# Reviewing an antibody Fv against a Parcubacteria endonuclease

The target is an endonuclease from the Parcubacteria group, or possibly one domain of it. The site combines a stretch of strand, a helical surface and a loop near the end of the chain, with exposed hydrophobic side chains among charged ones.

Target sequence: MFFVYIIENNNGKLYIGQTYNLEKRILGHNELGKGYTSKFRPWKLVYSEKFDSRKEAMEREKYLKTGVGREWIKDNIKRA

Starting Fv: VH: EVQLVQSGAEVKKPGESLKISCKGSGYNFTYSLVGWVRQMPGKGLEWMGFIDVYNSKTNYAPSFQGQVTISADKSISTAYLQWSSLKASDTAMYYCARLKYYVYQWVATSWGQGTLVTVSS VL: DIQMTQSPSSLSASVGDRVTITCRASQSIGRELAWYQQKPGKAPKLLIYAADKLESGVPSRFSGSGSGTDFTLTISSLQPEDFATYYCQQEENGLLTFGQGTKVEIK

Predicted structure:
């Protein structure tokens, strides 16, 4: 089971990622991790999608990070 | 203004084929998801499935898998619901709807006016 | 596999009455519940999403509440235009499931 997810911070910034453990990954973004997203806390999950294969999840993540994917997010996902 | 305009009412016989349409306007149809809902006379709403127009990926409700075909033509902003061989039990109102993801769930935010399909001997 | 059960199946009420409709999910769905209104001869209309959030343009006399398995739609002061059938809806992995509907009739 693999997840592609979108998180949003209080300034409307989006981050798109992939993981096999959604709850643990979100915790990492908000509390434990030290990477890029730690500078822009807090983060709220706004979208997730489940996949049976890692390949499908990777393809979806790549799509969502494109300009077309950005338009898809804007048109389909209501954010706060 | 978001609009979904469906094709007109149909009167058919069992065994005939049918393709009904749903044309979207006032939004970017190419990046949209279009769902279909059946309502049999005097009954409630039944989810049939949806299509992600951009990649033509379909997702059918189990009871409709193999019973209908959902498709779209993004060049004319139109989604379709299609039967290869109609049954009397297909008599119903059929709605198309635009889906959006609102706070962790897909919801139907805009609906077509419906297409009445009557299948009788 | 999630079943949505509404109650009552129908009700009659007077203009100005407070009306409450319930929806029960066969397993927990968190707060991921929507309500629709369908007037006779018309397409459904989204009223409420995420259990308690009003869709734009929906009158404030409509409210929703609940989480887990038990949800309610409340009309605080019933108006003549509220004669309709109301449906709850959940979604899991692209599969939408509607309740069987509650018909509200004005006395």
């Amino acid at each position: 089971m693999f997840f592609v997810y979108i998180i949003e911070n209080n300034n409307g910034k989006l981050y798109i990622g992939q993981t096999y453990n959604l709850e643990k990954r979100i915790l990492g973004h908000n509390e434990l991790g030290k990477g890029y997203t730690s500078k822009f806390r807090p983060w709220k999950l706004v979208y997730s999608e489940k996949f049976d294969s890692r390949k499908e999840a990777m393809e979806r993540e790549k799509y969502l990070k494109t300009g077309v994917g950005r338009e898809w997010i804007k048109d389909n996902i209501k954010r706060a | 203004e978001v609009q979904l305009v469906q094709s007109g009412a149909e009167v058919k016989k069992p065994g005939e084929s049918l393709k009904i349409s749903c044309k979207g306007s006032g939004y970017n149809f190419t990046y949209s998801l279009v769902g279909w809902v059946r309502q049999m006379p005097g009954k409630g709403l039944e989810w049939m499935g949806f299509i992600d127009v951009y990649n033509s990926k379909t997702n059918y409700a189990p009871s409709f898998q193999g019973q209908v075909t959902i498709s779209a033509d993004k060049s004319i902003s139109t989604a379709y619901l299609q039967w290869s061989s109609l049954k009397a039990s297909d008599t119903a109102m059929y709605y198309c709807a635009r889906l959006k993801y609102y706070v962790y769930q897909w919801v139907a935010t805009s609906w077509g006016q419906g297409t009445l399909v009557t299948v009788s001997s | 596999d999630i079943q949505m059960t509404q109650s009552p199946s129908s009700l009659s009420a007077s203009v100005g009455d407070r009306v409450t409709i319930t929806c029960r999910a066969s397993q927990s769905i968190g707060r991921e519940l929507a309500w629709y209104q369908q007037k006779p001869g018309k397409a459904p209309k989204l009223l409420i999403y995420a259990a308690d959030k009003l869709e734009s343009g929906v009158p404030s006399r409509f409210s929703g509440s609940g989480s887990g398995t038990d949800f309610t739609l409340t009309i605080s002061s019933l108006q003549p235009e509220d004669f309709a059938t109301y449906y709850c809806q959940q979604e899991e992995n692209g599969l939408l499931t509607f309740g069987q509907g509650t018909k509200v009739e004005i006395k």

All structures here are computed, and every verdict on binding reflects the predicted quality of the interface, with no experiment behind it. Antibody residues carry H: for the heavy chain or L: for the light chain, and target residues have no prefix. Numbering is sequential along each chain.

In the starting design, CDR-H1 and CDR-H2 cover the helical surface around Tyr63, Val68, Glu71 and Trp72. CDR-H3 spans the strand at Leu45 and Tyr47 and the segment from Asp75 to Lys78, where H:Tyr101 pairs backbone to backbone with Asn76 and Lys78. Each step mutates the current lead, initially this design, and is judged against it.

## Step 1: H:p.Asn28Thr/H:p.Leu33Phe

For H:p.Asn28Thr/H:p.Leu33Phe, predicted binding moves in no clear direction. Both positions are in CDR-H1. H:Asn28 only grazes Asp75, and threonine finds no lasting partner, while H:Phe33 rests on Trp72 as leucine does.

Nearby, H:Arg98 gains a hydrogen bond to Asn76 as H:Tyr31 loses one. H:Tyr31 also trades Glu71 for Tyr63, H:Tyr54 leaves Val68, and H:Asp52 comes close to the like-charged Glu49. Gains and losses appear to cancel, and the starting design remains the current lead.

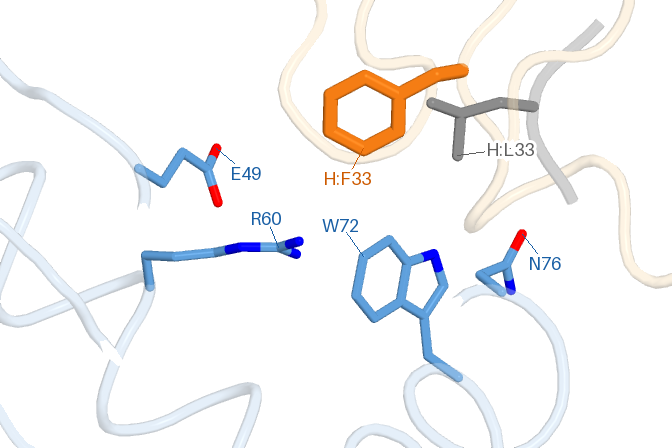
H:p.Leu33Phe near Glu49, Arg60, Trp72 and Asn76, with the old side chain in gray, the new one in orange and target residues in blue. Only one of the repeated predictions is pictured each time, with dashes for its possible hydrogen bonds; some don't hold up in repeat predictions, and the text doesn't count them.

## Step 2: H:p.Tyr104Leu

The predicted effect of H:p.Tyr104Leu on binding is strongly favorable. In CDR-H3, H:Tyr104 lies against Leu45 and hydrogen bonds to its backbone. Leucine gives up that bond but makes hydrophobic contact with both Leu45 and Val46, and H:Tyr101 gains a hydrogen bond to the backbone of Ser48.

A smaller aliphatic side chain probably fits this aliphatic patch better and lets the loop settle along the strand. The variant becomes the current lead.

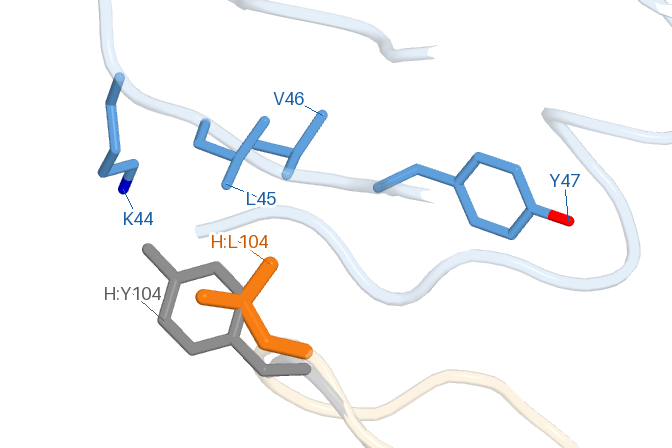
H:p.Tyr104Leu beside Lys44, Leu45, Val46 and Tyr47.

## Step 3: H:p.Tyr31Arg/H:p.Ser32Asn/H:p.Tyr101Glu

Modelling suggests that H:p.Tyr31Arg/H:p.Ser32Asn/H:p.Tyr101Glu leaves affinity far lower than before. In the current lead, H:Tyr31 of CDR-H1 covers Val68, Glu71 and Asp75 and bonds through its backbone to Asn76, which H:Ser32 just brushes. H:Tyr101 sits against Tyr47 and Ile77, linking the strand to the terminal segment.

The variant cannot be placed reliably on the target, so its contacts are unknown. Exchanging both aromatic rings for charged groups plausibly removes much of the packing, but no single mutation can be blamed. None is kept.

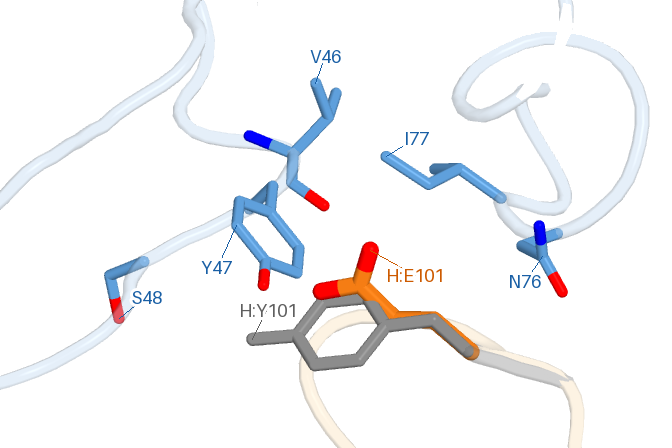
H:p.Tyr101Glu laid onto the earlier design's pose, with Val46, Tyr47, Ser48, Asn76 and Ile77.

## Step 4: H:p.Asn28Ser/H:p.Tyr54His/H:p.Leu104Tyr

H:p.Asn28Ser/H:p.Tyr54His/H:p.Leu104Tyr is expected to impair binding severely. H:Ser28 turns a faint contact with Asp75 into a hydrogen bond. In CDR-H2, the smaller H:His54 keeps Val68 but loses the contact tyrosine has with Tyr63. H:Tyr104 recovers its bond to the Leu45 backbone and gives up Val46.

Undoing step 2 could explain the drop by itself, so little can be concluded about the serine or histidine. The current lead stands.

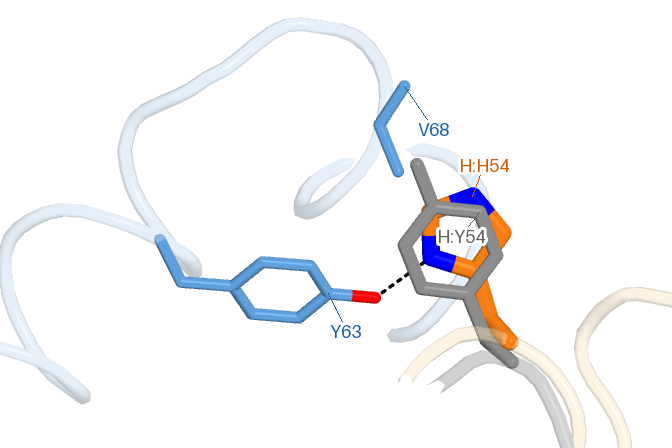
H:p.Tyr54His beside Tyr63 and Val68.

## Step 5: H:p.Asp52Tyr/H:p.Tyr101Phe/L:p.Tyr49Lys

With H:p.Asp52Tyr/H:p.Tyr101Phe/L:p.Tyr49Lys, predicted binding heads sharply downward. No dependable binding mode emerges, leaving only the old contacts to reason from.

H:Asp52 in CDR-H2 hydrogen bonds to Trp72, and tyrosine is much bulkier. Phenylalanine at H:101 lacks the hydroxyl that bonds to the Ser48 backbone. The framework residue L:Tyr49 leans on Lys78, so lysine there could bring positive charges together. Any of these may contribute, and the set is dropped.

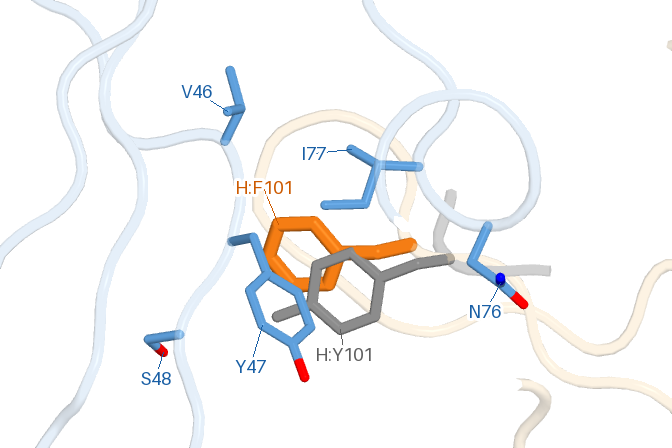
H:p.Tyr101Phe with Val46, Tyr47, Ser48, Asn76 and Ile77.

## Step 6: H:p.Asp52Phe

The computed effect of H:p.Asp52Phe on binding is strongly unfavorable. Phenylalanine lies against Trp72 but cannot form the hydrogen bond that aspartate makes with it. Because this mutation comes alone, the loss belongs to H:52. A polar, acidic group seems to be worth more here than an aromatic contact, and aspartate stays.

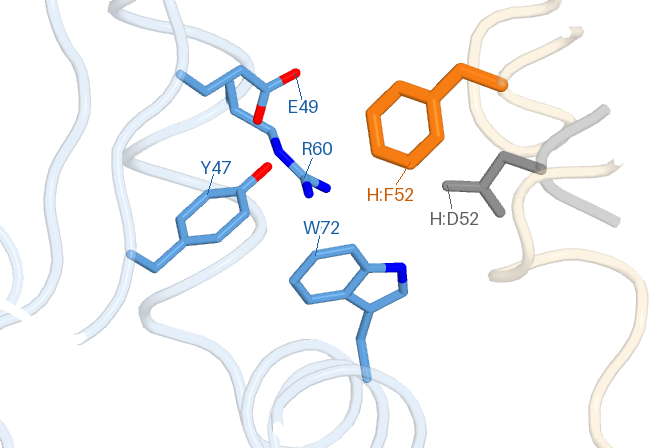
H:p.Asp52Phe among Tyr47, Glu49, Arg60 and Trp72.

## Step 7: H:p.Tyr101Trp

The prediction is that H:p.Tyr101Trp leaves affinity well below that of the current lead. Tryptophan preserves the packing with Tyr47 and Ile77 and the backbone pairing with Asn76 and Lys78, but its side chain bonds to the backbone of Val46 instead of Ser48.

H:Trp106 gains contact with Tyr47, while H:Leu104 loses both Leu45 and Val46. The larger ring appears to displace the neighboring part of CDR-H3, undoing the fit gained in step 2. Tyrosine is retained.

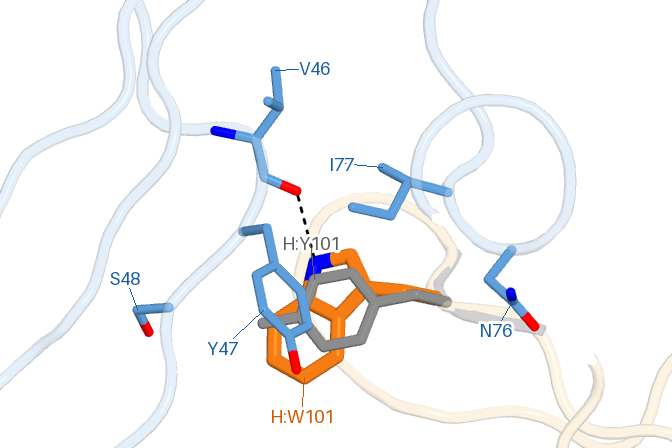
H:p.Tyr101Trp with Val46, Tyr47, Ser48, Asn76 and Ile77.

## Step 8: H:p.Tyr31Thr/H:p.Lys100Arg/H:p.Tyr101Glu

H:p.Tyr31Thr/H:p.Lys100Arg/H:p.Tyr101Glu brings a probable large impairment in modelled binding, and the complex has no trustworthy arrangement. Threonine offers much less surface than H:Tyr31 to the helix, and glutamate again puts a charge where H:Tyr101 meets Tyr47 and Ile77.

H:Lys100 in CDR-H3 is only loosely in touch with Asp75 and Asn76, and arginine keeps its charge. The lost tyrosines are the likelier cause, though the mutations cannot be separated. The current lead is unchanged.

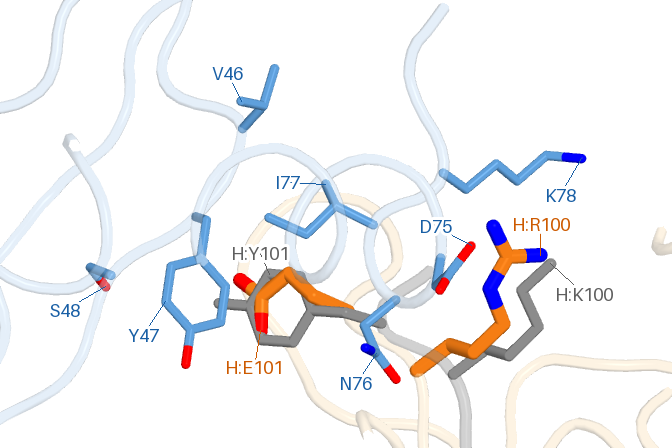
H:p.Tyr101Glu and H:p.Lys100Arg with Val46 to Ser48 and Asp75 to Lys78.

## Step 9: H:p.Tyr31Met/H:p.Arg98Lys/H:p.Tyr101Leu

For H:p.Tyr31Met/H:p.Arg98Lys/H:p.Tyr101Leu, the predicted direction of binding is steeply down, again without a credible placement on the target. Methionine and leucine keep the two tyrosine positions hydrophobic but lack rings and hydroxyls. In CDR-H3, the shorter lysine may miss the hydrogen bond from H:Arg98 to the Asp75 backbone.

Hydrophobicity alone may be insufficient at H:31 and H:101, although the accompanying lysine leaves that uncertain. Nothing is carried forward.

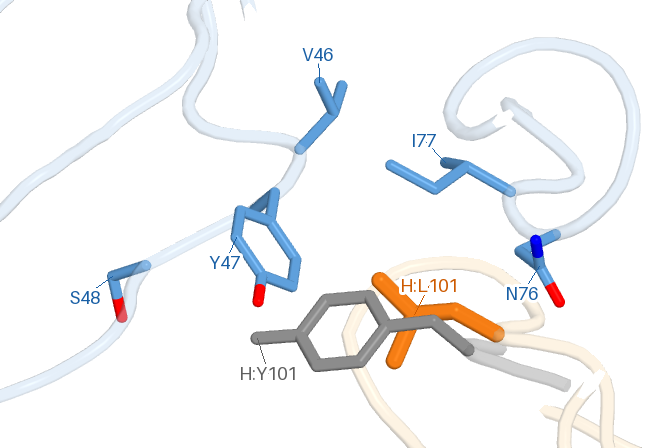
H:p.Tyr101Leu with Val46, Tyr47, Ser48, Asn76 and Ile77.

## Step 10: H:p.Leu104Phe

H:p.Leu104Phe has a strongly unfavorable predicted effect on binding. Phenylalanine touches Leu45 and Val46 just as leucine does, so the contacts do not explain the loss. Tyrosine also fares much worse than leucine here, which suggests that a flat, rigid ring suits the patch poorly with or without a hydroxyl. Leucine stays.

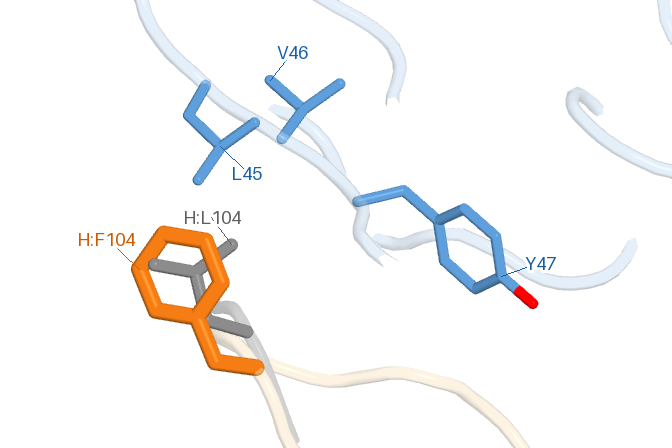
H:p.Leu104Phe beside Leu45, Val46 and Tyr47.

## Step 11: L:p.Tyr49Trp

Modelling puts affinity lower with L:p.Tyr49Trp than before. Both side chains rest against Lys78, and an aromatic face is a reasonable partner for lysine's long chain and positive tip. The bigger ring finds no new partner, and the contacts show no cause for the decline. The current lead keeps L:Tyr49.

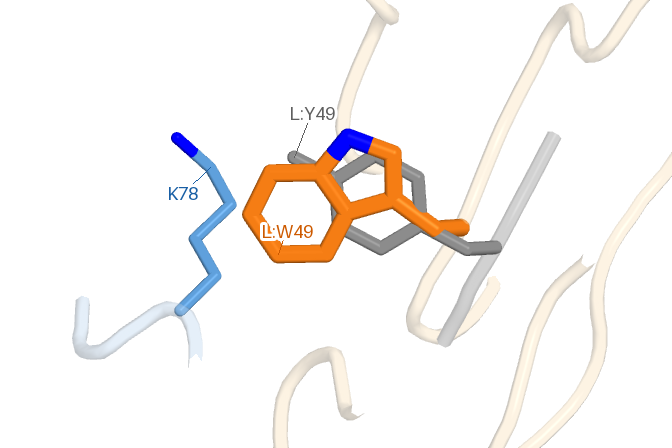
L:p.Tyr49Trp beside Lys78.

## Step 12: H:p.Asp52Glu/H:p.Lys100Arg

H:p.Asp52Glu/H:p.Lys100Arg is a probable improvement in computed binding. Longer than aspartate by a methylene, H:Glu52 forms a salt bridge with Arg60 while keeping the hydrogen bond to Trp72 and packing against it as well. H:Arg100 replaces lysine's marginal contacts with a hydrogen bond to the Asp75 backbone. In CDR-L3, L:Asn93 gains a bond to the Lys50 backbone.

Each mutation preserves charge and extends reach, which may be why the pair helps, but their shares are unknown. Both enter the current lead.

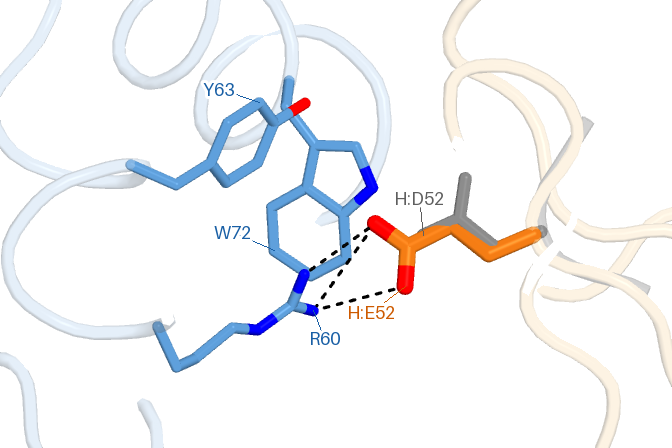
H:p.Asp52Glu with Arg60, Tyr63 and Trp72.

## Step 13: H:p.Asn28Arg/H:p.Thr30Arg/H:p.Leu33Asn

With H:p.Asn28Arg/H:p.Thr30Arg/H:p.Leu33Asn, all in CDR-H1, predicted binding moves upward. Where asparagine only skims Asp75, H:Arg28 forms salt bridges with Glu71 and Asp75, at the price of approaching the positive Lys74. H:Arg30, like threonine, has no persistent target contact.

H:Asn33 keeps leucine's packing on Trp72 and adds a hydrogen bond to it, while H:Glu52 loses its own. Contact with Tyr63 passes from H:Tyr54 to H:Asn55, and H:Tyr101 picks up Val46. Charge pairing on the helix is a plausible source of the gain, but no mutation is tested alone. All three join the current lead.

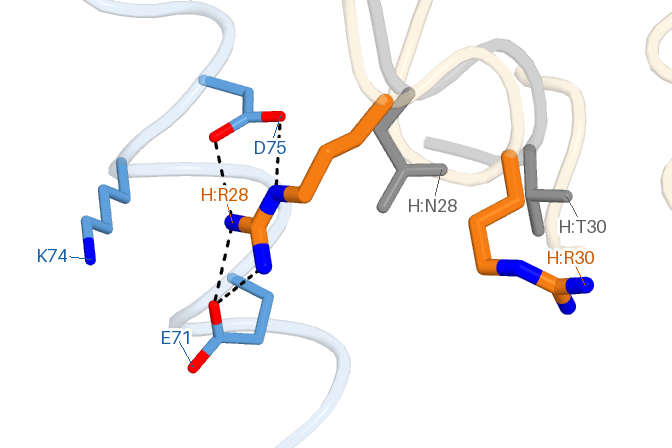
H:p.Asn28Arg and H:p.Thr30Arg with Glu71, Lys74 and Asp75.

## Step 14: L:p.Glu92Phe

The predicted effect of L:p.Glu92Phe on binding is essentially null. In CDR-L3, L:Glu92 forms a salt bridge with Lys50, and phenylalanine packs against that lysine instead. Lysine offers both a charge and a hydrocarbon stem, so the two interactions may be of similar value here. The current lead keeps glutamate.

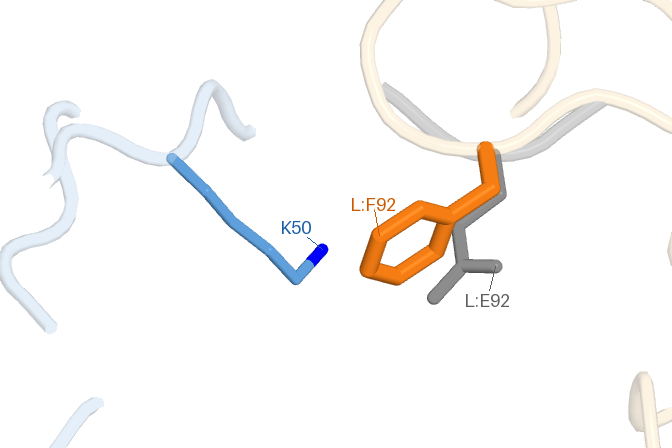
L:p.Glu92Phe beside Lys50.

## Step 15: H:p.Glu52Met/H:p.Arg100Leu

Modelling suggests that H:p.Glu52Met/H:p.Arg100Leu leaves affinity much lower than before. H:Met52 holds on to neither Arg60 nor Trp72. H:Leu100 touches Asn76 but cannot replace arginine's bond to the Asp75 backbone.

Packing also disappears between H:Asn33 and Trp72, H:Asn55 and Tyr63, and H:Tyr101 and Val46. Removing both polar anchors seems to loosen the wider interface, and the pair is discarded.

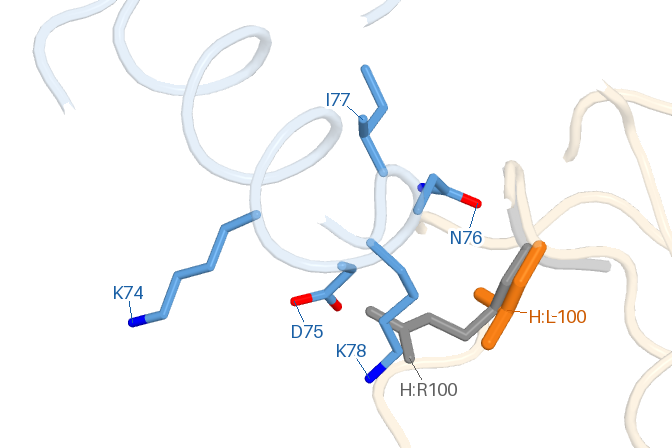
H:p.Arg100Leu with Lys74, Asp75, Asn76, Ile77 and Lys78.

## Step 16: H:p.Glu52Leu/H:p.Leu104Ile

H:p.Glu52Leu/H:p.Leu104Ile is predicted to impair binding heavily. H:Leu52 still meets Trp72 but forfeits the Arg60 salt bridge. H:Ile104 loses steady contact with Leu45 and Val46, perhaps because it branches closer to the backbone than leucine does.

H:Trp106 gains Tyr47, but H:Asn33 stops packing on Trp72, H:Asn55 leaves Tyr63, and H:Tyr101 loses its bond to Ser48. Either mutation could drive the decline, and neither is adopted.

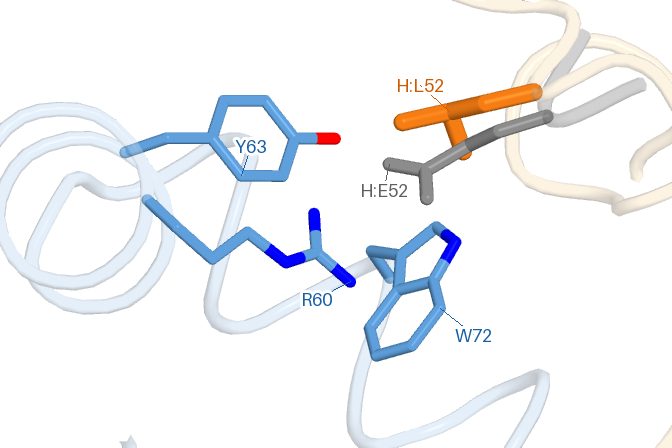
H:p.Glu52Leu with Arg60, Tyr63 and Trp72.

## The resulting design

The best design overall comes from step 13 and carries H:p.Asn28Arg/H:p.Thr30Arg/H:p.Leu33Asn/H:p.Asp52Glu/H:p.Lys100Arg/H:p.Tyr104Leu, with the light chain unchanged. Its interface is modelled with confidence, and it is predicted to bind far better than the starting design.

Final Fv: VH: EVQLVQSGAEVKKPGESLKISCKGSGYRFRYSNVGWVRQMPGKGLEWMGFIEVYNSKTNYAPSFQGQVTISADKSISTAYLQWSSLKASDTAMYYCARLRYYVLQWVATSWGQGTLVTVSS VL: DIQMTQSPSSLSASVGDRVTITCRASQSIGRELAWYQQKPGKAPKLLIYAADKLESGVPSRFSGSGSGTDFTLTISSLQPEDFATYYCQQEENGLLTFGQGTKVEIK

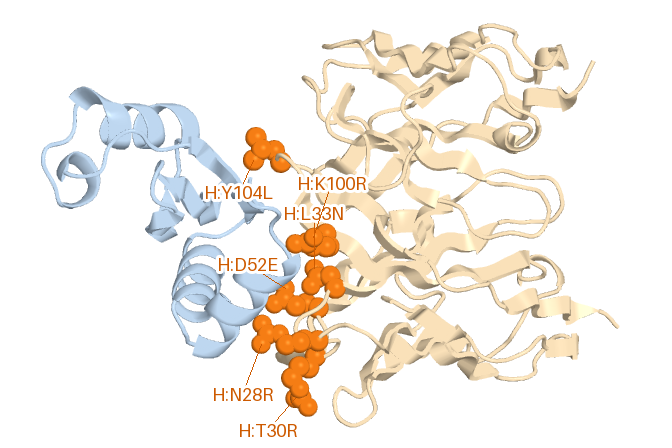
The whole final complex, with the target in pale blue, the binder in pale orange and side chains that differ from the start as orange spheres.

## What this target wants from a binder

Along the strand, the predictions favor a precise fit from CDR-H3. Leucine at H:104 against Leu45 and Val46 gives the clearest single gain. Tyrosine at H:101 packs against Val46, Tyr47 and Ile77, bonds to the Ser48 backbone and pairs its own backbone with Asn76 and Lys78. Every variant that replaces it fares far worse, though only tryptophan is tested alone.

On the helical surface, they favor complementary charges and hydrogen bonds: glutamate at H:52 for Arg60, arginine at H:28 for Glu71 and Asp75, arginines at H:98 and H:100 for the Asp75 backbone, and asparagine at H:33 for Trp72. These preferences rest on combined mutations. The aromatic contacts of H:Tyr31 and H:Tyr54 with Val68, H:Trp106 with Trp72, and H:Tyr102 and L:Tyr49 with Lys78 persist in the best design. L:92 accepts either glutamate or phenylalanine against Lys50.

The predictions argue against aromatic rings at H:104, hydrophobic replacements for the acid at H:52, enlarging H:Tyr101 or L:Tyr49 to tryptophan, and removing H:Tyr31 and H:Tyr101 together.